A tryptophan on a β-strand is the landmark of this binding site, which belongs to a VRR-NUC domain-containing protein. Beside the strand lies a helix carrying an aspartate, a tyrosine and a phenylalanine. The binder was a nanobody, and each candidate was made by substitution in the template, the best design up to that point. Nothing was measured in a lab: every structure and every outcome was a computed prediction.

The target: MALPGGKAISTVRINMAEPIIRESKVEKRCCEYAQGRGWWVSKFTAPGKKAVPDRVLIRGGIVLFIEFKRPGEEPTAQQYHRHKEMRKAGANVTWVDNFADFKNYIIAFE

The starting nanobody: QVQLVESGGGLVQPGGSLRLSCAASGFTFSDEFMYWVRQAPGKGPEWLSHMNPDGGGKKYTDSVKGRFTISRDNAKNTLYLQMNSLKPDDTAVYYCVALGQRGGARFYWGQGTQVTVSS

Modelled complex:
Amino acid sequence: MALPGGKAISTVRINMAEPIIRESKVEKRCCEYAQGRGWWVSKFTAPGKKAVPDRVLIRGGIVLFIEFKRPGEEPTAQQYHRHKEMRKAGANVTWVDNFADFKNYIIAFE
Amino acid sequence: QVQLVESGGGLVQPGGSLRLSCAASGFTFSDEFMYWVRQAPGKGPEWLSHMNPDGGGKKYTDSVKGRFTISRDNAKNTLYLQMNSLKPDDTAVYYCVALGQRGGARFYWGQGTQVTVSS
């Protein structure tokens, strides 16, 4: 895995040739990868609370909550609010819209 | 526009110390997770340490525990890495990296500062 040594790599993704990747396909690939690295992975739901992150990942006492978006999409305002609320309570919460960022993220916590 | 500028690298003898600084701009520094990452010649990047936006949650990889200390000054938008008991194996380019909560798991990288530990 290559981590570039400088800013401005936000355009590294396969450009306009990238096929439309639905949120569920990005999520599936990321979750399978994390499982292969020993993370316990599950869907996360909170009855009565909207906009919670899609997944919880656990390994070695580290708990991560991750929202999955289609490439180029950001969380909604309601999702951002919920993520901030959960972080204020001490949770590690983030979001990804592609596999490469996800991979870099979970490795940073291993 | 996000900018991270590292400084404080240089040549130091084994057993010596260096303090790296990372000046941040273009984002709300106090909202962001911050990381130090190094890359030695011919090797992949090594994620050394990180800390939470509020200054808690410090974590270190085993190779630097007890020798390196991460800290931040949110009033000055600056991240620090105090490196003690330096070894030749610490020779690398050191990068300041931000993980923005608004930007998701996308990491923003500085240009790096060279640290060389040699007799």
């Amino acid at each position: 895995m290559a981590l570039p040594g400088g800013k401005a790599i936000s355009t590294v993704r396969i450009n306009m040739a990238e096929p439309i990747i639905r949120e569920s396909k990005v999520e599936k690939r990321c979750c399978e990868y994390a499982q292969g690295r020993g993370w316990w992975v599950s869907k996360f739901t909170a009855p009565g609370k909207k906009a919670v992150p899609d997944r919880v990942l656990i390994r070695g006492g580290i708990v991560l909550f991750i929202e999955f978006k289609r490439p180029g999409e950001e969380p909604t305002a309601q999702q951002y609010h919920r993520h901030k609320e959960m972080r204020k309570a001490g949770a590690n919460v983030t979001w990804v819209d592609n596999f490469a960022d996800f991979k870099n993220y979970i490795i940073a916590f291993e | 526009q996000v900018q991270l500028v590292e400084s404080g690298g240089g040549l130091v003898q084994p057993g010596g110390s260096l303090r790296l600084s990372c000046a941040a701009s273009g984002f709300t520094f106090s909202d962001e997770f911050m990381y130090w990452v190094r890359q030695a010649p011919g090797k992949g990047p090594e994620w050394l340490s990180h800390m939470n936006p509020d200054g808690g949650g410090k974590k270190y990889t085993d190779s630097v525990k007890g020798r390196f200390t991460i800290s931040r000054d949110n009033a000055k938008n600056t991240l620090y890495l105090q490196m003690n008991s330096l070894k030749p194996d610490d020779t690398a380019v050191y990068y300041c990296v931000a993980l923005g909560q608004r930007g998701g798991a996308r990491f923003y990288w500085g240009q790096g500062t060279q640290v060389t530990v040699s007799s």

Residues are numbered sequentially along each chain, not by an antibody scheme.

In the starting model, the nanobody's CDR3 loop made backbone hydrogen bonds to the target's strand at T94 and W95. Its Q101 and R102 reached the target's R87 and Y80, and its R106 formed salt bridges with the target's D97 and D101. The binder's W47, H50, L99 and F107 covered the helix between the target's N104 and F109.

## Candidate 1: G103A/R106M

Introducing G103A/R106M into the binder's CDR3 lowered its predicted affinity. G103 had only grazed the target's W95, while R106 had paired with two aspartates, which uncharged methionine cannot do. The variant had no reliable pose, and either substitution could have been responsible.

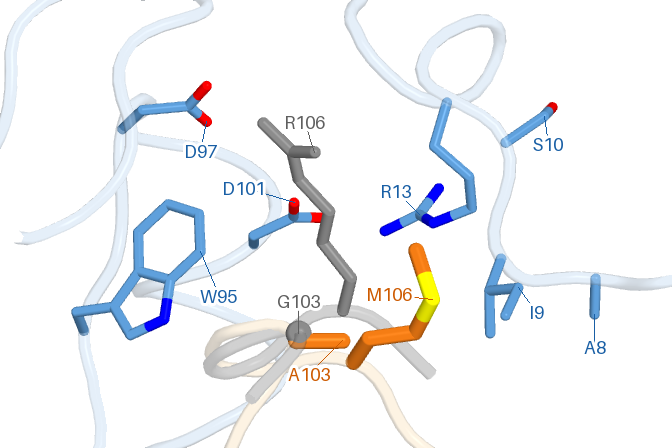
G103A/R106M near the target's W95, D97 and D101, with old side chains in gray, new ones in orange and target residues in blue. Only one of the repeated predictions is pictured each time, with dashes for its possible hydrogen bonds; the text goes by what most predictions agree on, which may be fewer bonds.

## Candidate 2: A105S/R106L

A105S/R106L yielded a binder predicted to grip much less firmly than the template. In CDR3, A105 had hydrogen-bonded through its backbone to the target's T94 and W95 and rested against the target's Y105. Serine made that spot more polar, while leucine removed the charge next door. No dependable pose remained to tell the effects apart.

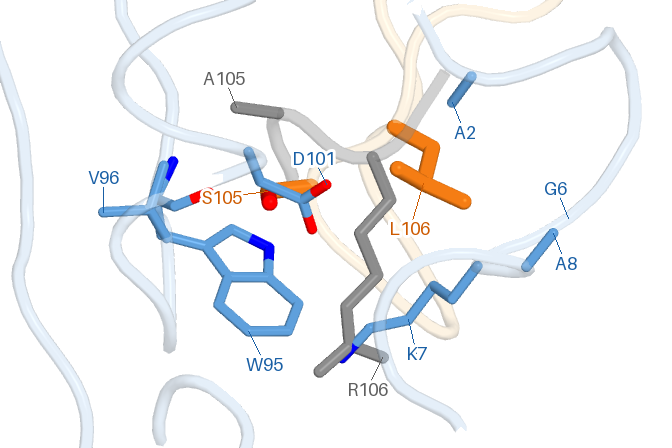
A105S/R106L with the target's W95, V96 and D101.

## Candidate 3: G103F/R106N

Between G103F/R106N and the template, predicted binding heavily favored the template. Phenylalanine put a large ring where CDR3 had had no side chain, beside the target's W95, and asparagine could not replace arginine's salt bridges. Both were plausible costs, although the pose was too uncertain to confirm either.

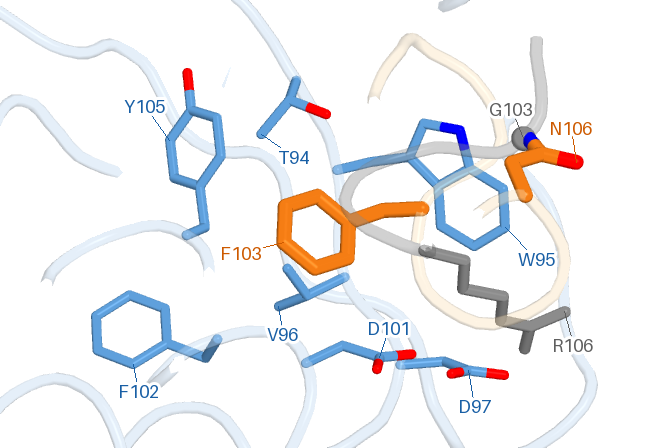
G103F/R106N with the target's W95, D97 and D101.

## Candidate 4: G103V/A105D

The binder was altered by G103V/A105D, and its modelled grip loosened greatly. R106 was retained this time, yet no convincing pose emerged. Branched valine may have restricted a loop shape that glycine allowed, and aspartate brought a charge to where alanine had met the target's Y105.

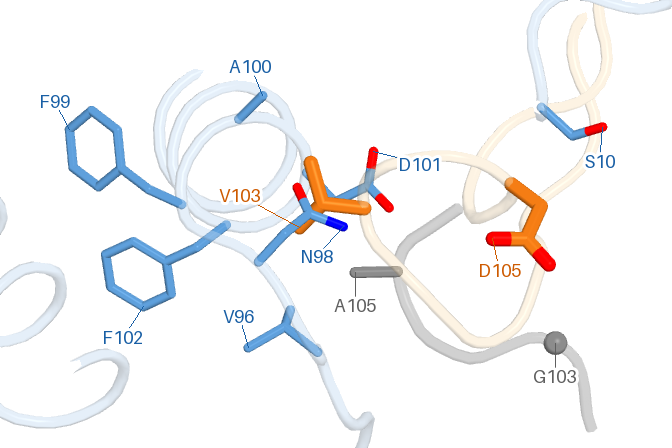
G103V/A105D laid onto the earlier design's pose, near the target's V96, N98 and D101.

## Candidate 5: G104L/R106Q

Relative to the template, G104L/R106Q made the predicted interaction far weaker. CDR3's G104 had lightly brushed the target's T94 and W95. Leucine added bulk there, and glutamine left the target's D97 and D101 without their positive partner. The variant could not be placed with confidence.

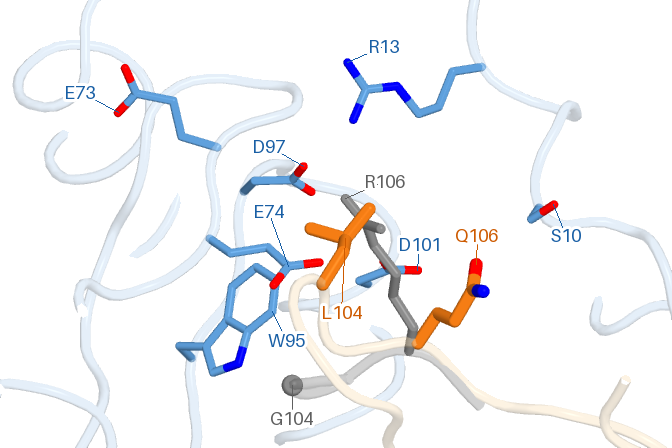
G104L/R106Q laid onto the earlier design's pose, near the target's W95, D97 and D101.

## Candidate 6: R102A/R106K

Introducing R102A/R106K into CDR3 raised the predicted affinity. A102 kept the backbone hydrogen bond to the target's W95 but gave up arginine's contacts with the target's Y80. K106 preserved the positive charge, though it only skimmed the target's D101.

The pose shifted. The binder's G100 and Q101 gained hydrogen bonds to the target's strand, at T94 and, for Q101, V93. Meanwhile Q101 lost its bond to the target's R87, and the binder's W47 and H50 left the helix. Closer pairing with the strand may have outweighed those losses. Both substitutions went into the new template.

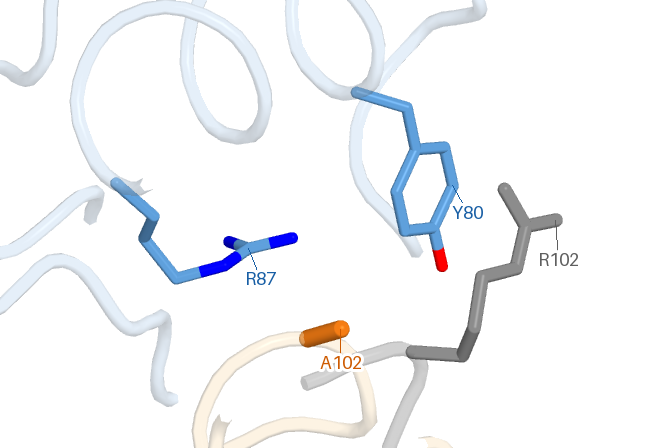
R102A with the target's Y80 and R87.

## Candidate 7: F33N

F33N gave a binder expected to hold the target far less firmly than the template. This CDR1 phenylalanine had lain against the target's N92 and F109, and with asparagine there was no trustworthy pose. In this template, the ring's nonpolar contact apparently mattered.

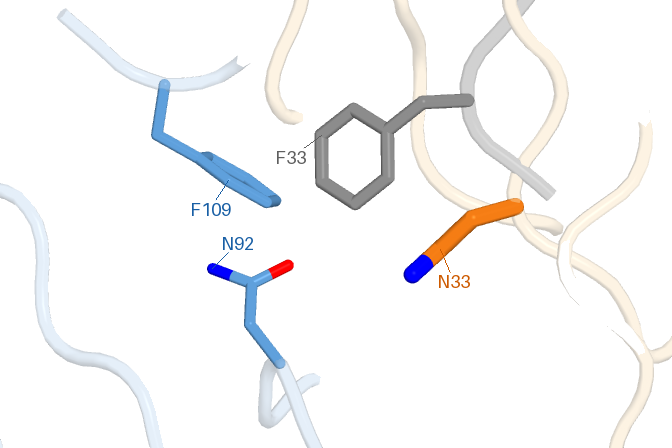
F33N with the target's N92 and F109.

## Candidate 8: F107M

Set against the template, F107M came second in predicted binding. Both the old and new CDR3 side chains packed against the target's N104, so the contacts did not explain the loss. A rigid ring may simply have suited the helix better than a flexible chain.

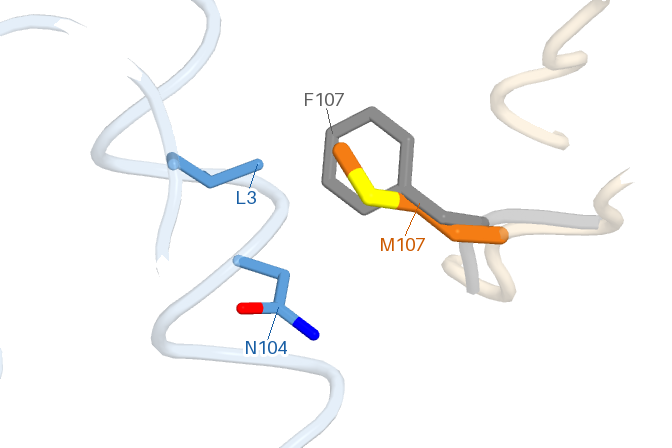
F107M near the target's L3 and N104, with the old binder laid onto the new pose.

## Candidate 9: G104R/F107Q

With G104R/F107Q, the computed grip became much looser. Arginine replaced a glycine close to the target's T94 and W95, and polar glutamine replaced the ring against the target's N104. Crowding and lost packing could both have contributed, but no reliable pose was available to show it.

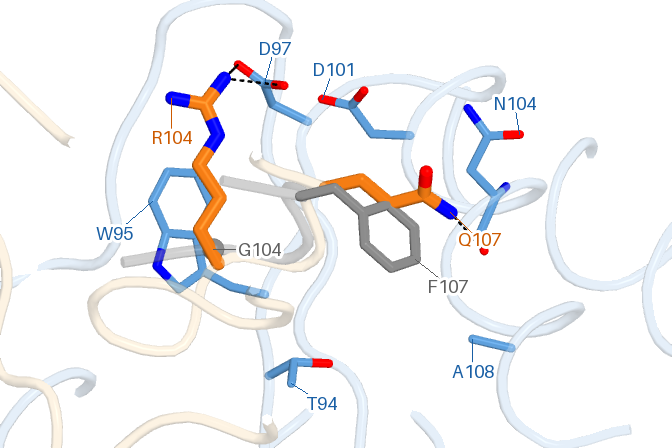
G104R/F107Q with the target's T94, W95, N104 and A108.

## Candidate 10: F33N/G100D

Relative to the template, F33N/G100D made the predicted interaction stronger. N33 barely reached the target's N92 and F109. In CDR3, D100 lost glycine's backbone bond to the target's T94 and found no steady contact, and two other bonds to the strand also went. In exchange, the binder's Q101 settled against the target's Y105, and its F107 against Y105 and A108.

F33N alone had been predicted to do great harm in this same template, so G100D changed its effect, perhaps by reshaping CDR3 to cover the helix better. G100D was never tried alone. The pair was carried forward.

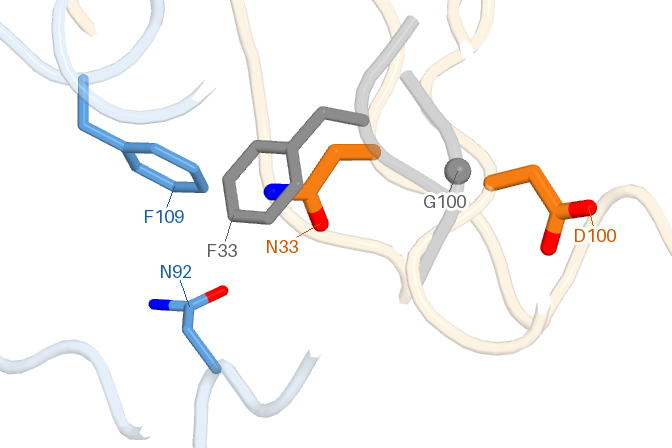
F33N/G100D with the target's N92 and F109.

## Candidate 11: L99R

Introducing L99R sharply lowered the predicted affinity and left no credible pose. CDR3's L99 had nestled against the target's Y105 and F109. That aromatic patch suits a compact hydrophobic group, and burying a long, charged arginine there was probably costly.

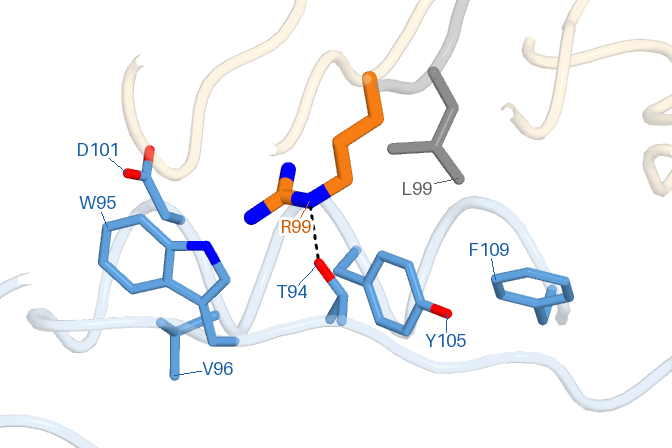
L99R with the target's Y105 and F109.

## Candidate 12: A102V/F107M

A102V/F107M produced a binder modelled to grip less firmly than the template. V102 kept the backbone bond to the target's W95. M107, however, hardly touched the target's N104 and A108, where phenylalanine had covered both along with Y105. The binder's Q101 also lost its packing on the target's N92. The result echoed F107M alone, though valine may have contributed.

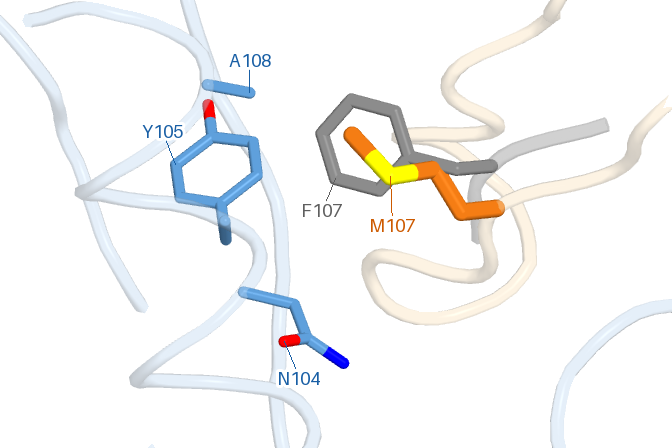
F107M with the target's N104, Y105 and A108.

## Candidate 13: A105G

In predicted binding, the template beat A105G by a wide margin. Alanine had packed against the target's T94 and Y105 while its backbone bonded to T94. Removing just its methyl group left no confident placement, which suggested that it filled a small space, steadied CDR3, or both.

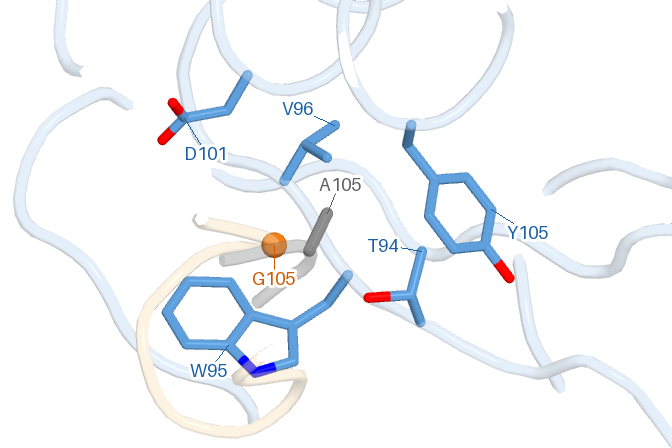
A105G with the target's T94, W95 and Y105.

## Candidate 14: Y35N/Q101D

The binder was altered by Y35N/Q101D, and its predicted hold slackened greatly. In CDR1, N35 lost tyrosine's contact with the target's A108. The binder's Q101 had touched the target's N92, V93, T94 and Y105, with hydrogen bonds to the last two. In a shifted pose, the aspartate instead met the target's Y80, formed a salt bridge with R87 and made a backbone bond to W95. Those gains evidently did not cover the combined losses.

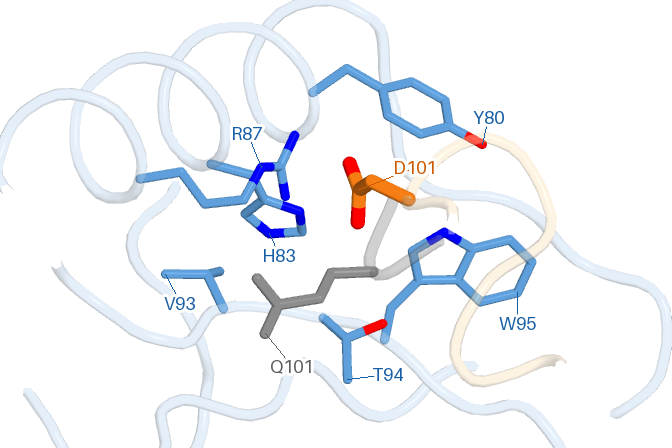
Q101D with the target's Y80, R87, T94 and W95, the old binder laid onto the new pose.

## Candidate 15: G103K

G103K made the computed interaction weaker than the template's. Like glycine, lysine only grazed the target's W95, but the pose moved. New contacts included a salt bridge from the binder's D31 to the target's K84, while the binder's Y35, L99 and Q101 lost the target's A108, F109 and N92, respectively. Glycine's value here probably lay in the loop shape it permitted.

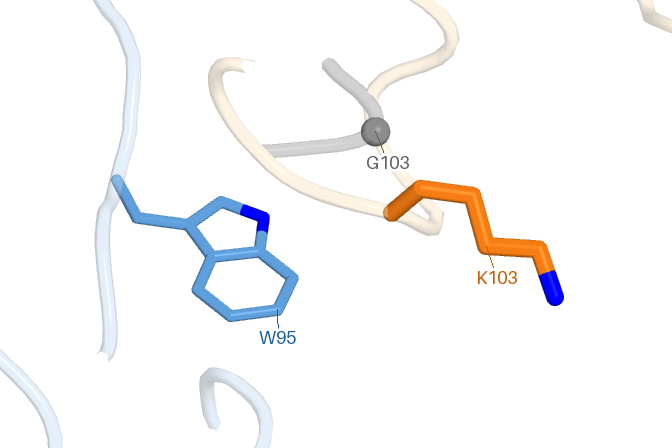
G103K beside the target's W95.

## Candidate 16: Y35F

Introducing Y35F into CDR1 greatly raised the predicted affinity. Tyrosine had packed on the target's A108, and phenylalanine reached F109 as well. The binder's N33 and H50 also closed onto F109, and its Q101 gained a hydrogen bond to the target's N92. Dropping the hydroxyl likely let the ring sit more snugly on this nonpolar patch. The variant became the template.

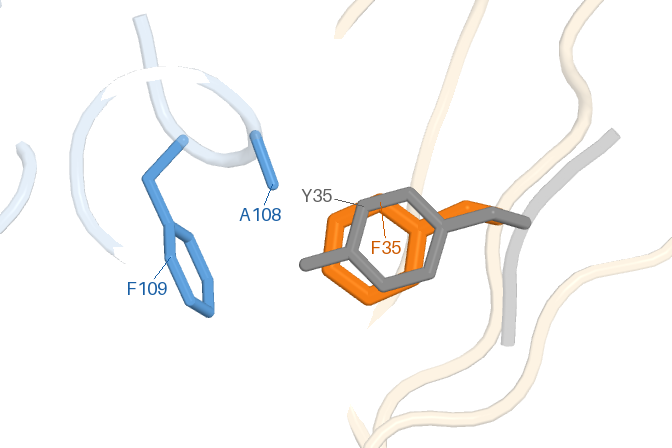
Y35F with the target's A108 and F109.

## Candidate 17: A102L

A102L yielded a binder predicted to grip about as firmly as the template. Leucine kept CDR3's backbone bond to the target's W95 and added packing on its H83, K84 and R87. The binder's D31, N33 and Q101 also gained contacts with R87. Those additions brought no clear benefit, so alanine stayed.

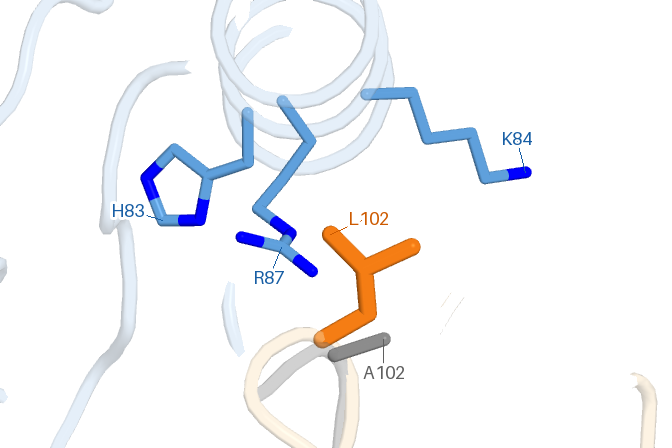
A102L with the target's H83, K84 and R87.

## Candidate 18: A102K/A105E

A102K/A105E fell far behind the template in predicted binding. Both CDR3 alanines had made backbone bonds to the target's strand, and the variant had no dependable pose. Since position 102 had accepted leucine and position 105 had seemed so restrictive, glutamate was the likelier cause, though it was not tested separately.

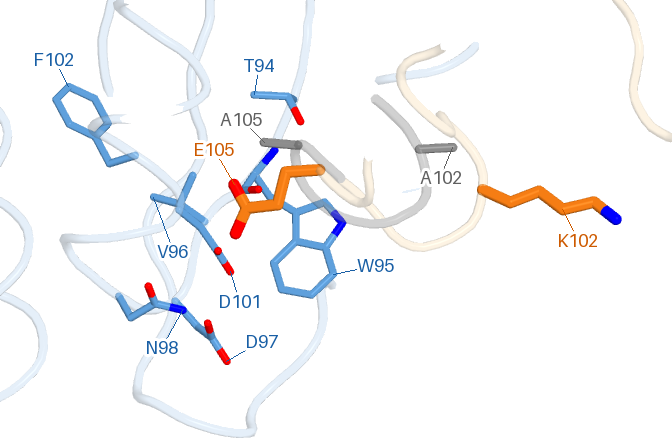
A102K/A105E with the target's T94, W95 and D101.

## Candidate 19: N33S/G104D

After N33S/G104D, the modelled grip was much looser. In CDR1, serine lost asparagine's contact with the target's F109. In CDR3, aspartate still brushed the target's W95 but no longer its T94 or D101, whose like charge may have repelled it. The pose shifted, and the binder's Q101 traded packing on the target's V93 and bonds to T94 and Y105 for contact with R87.

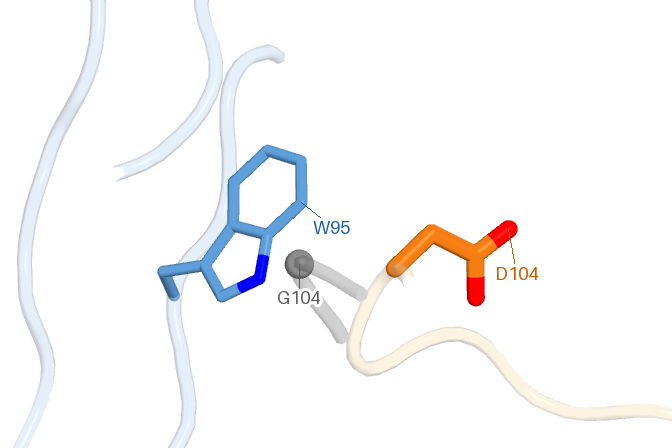
G104D beside the target's W95, with the old binder laid onto the new pose.

## What the target wants

Candidate 16 was the best design overall, carrying F33N/Y35F/G100D/R102A/R106K. Its interface was modelled with confidence, and it was predicted to bind far better than the starting nanobody.

The final sequence: QVQLVESGGGLVQPGGSLRLSCAASGFTFSDENMFWVRQAPGKGPEWLSHMNPDGGGKKYTDSVKGRFTISRDNAKNTLYLQMNSLKPDDTAVYYCVALDQAGGAKFYWGQGTQVTVSS

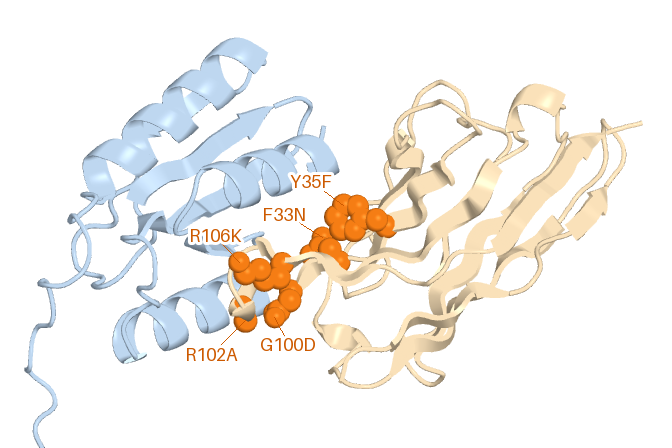
The whole final complex, with the target in pale blue, the binder in pale orange and side chains that differ from the start as orange spheres.

The predictions favored a binder that paired with the target's strand and covered the neighboring helix. Along the strand, the binder's Q101, A102 and A105 hydrogen-bonded to the target's N92 through W95, largely via backbone atoms. Glutamine at binder position 101 also linked the strand to the target's Y105. Position 102 accepted alanine or leucine, whereas every candidate that replaced the binder's A105, G103 or G104 lost ground, although most carried a second substitution.

On the helix, the target's Y105, A108 and F109 were best served by nonpolar side chains: phenylalanine at binder positions 35 and 107 and leucine at 99, supported by the binder's W47 and H50. Asparagine at 33 did well only alongside aspartate at 100. A positive residue at 106 appeared to suit the target's D101, with which lysine formed a salt bridge in the final model.

The predictions argued against placing a hydroxyl or a charge on the nonpolar patch, replacing the ring at binder position 107, or disturbing CDR3's small residues at 103 to 105. They also gave no reason to chase the target's K84 and R87, since new contacts there never came with a better design.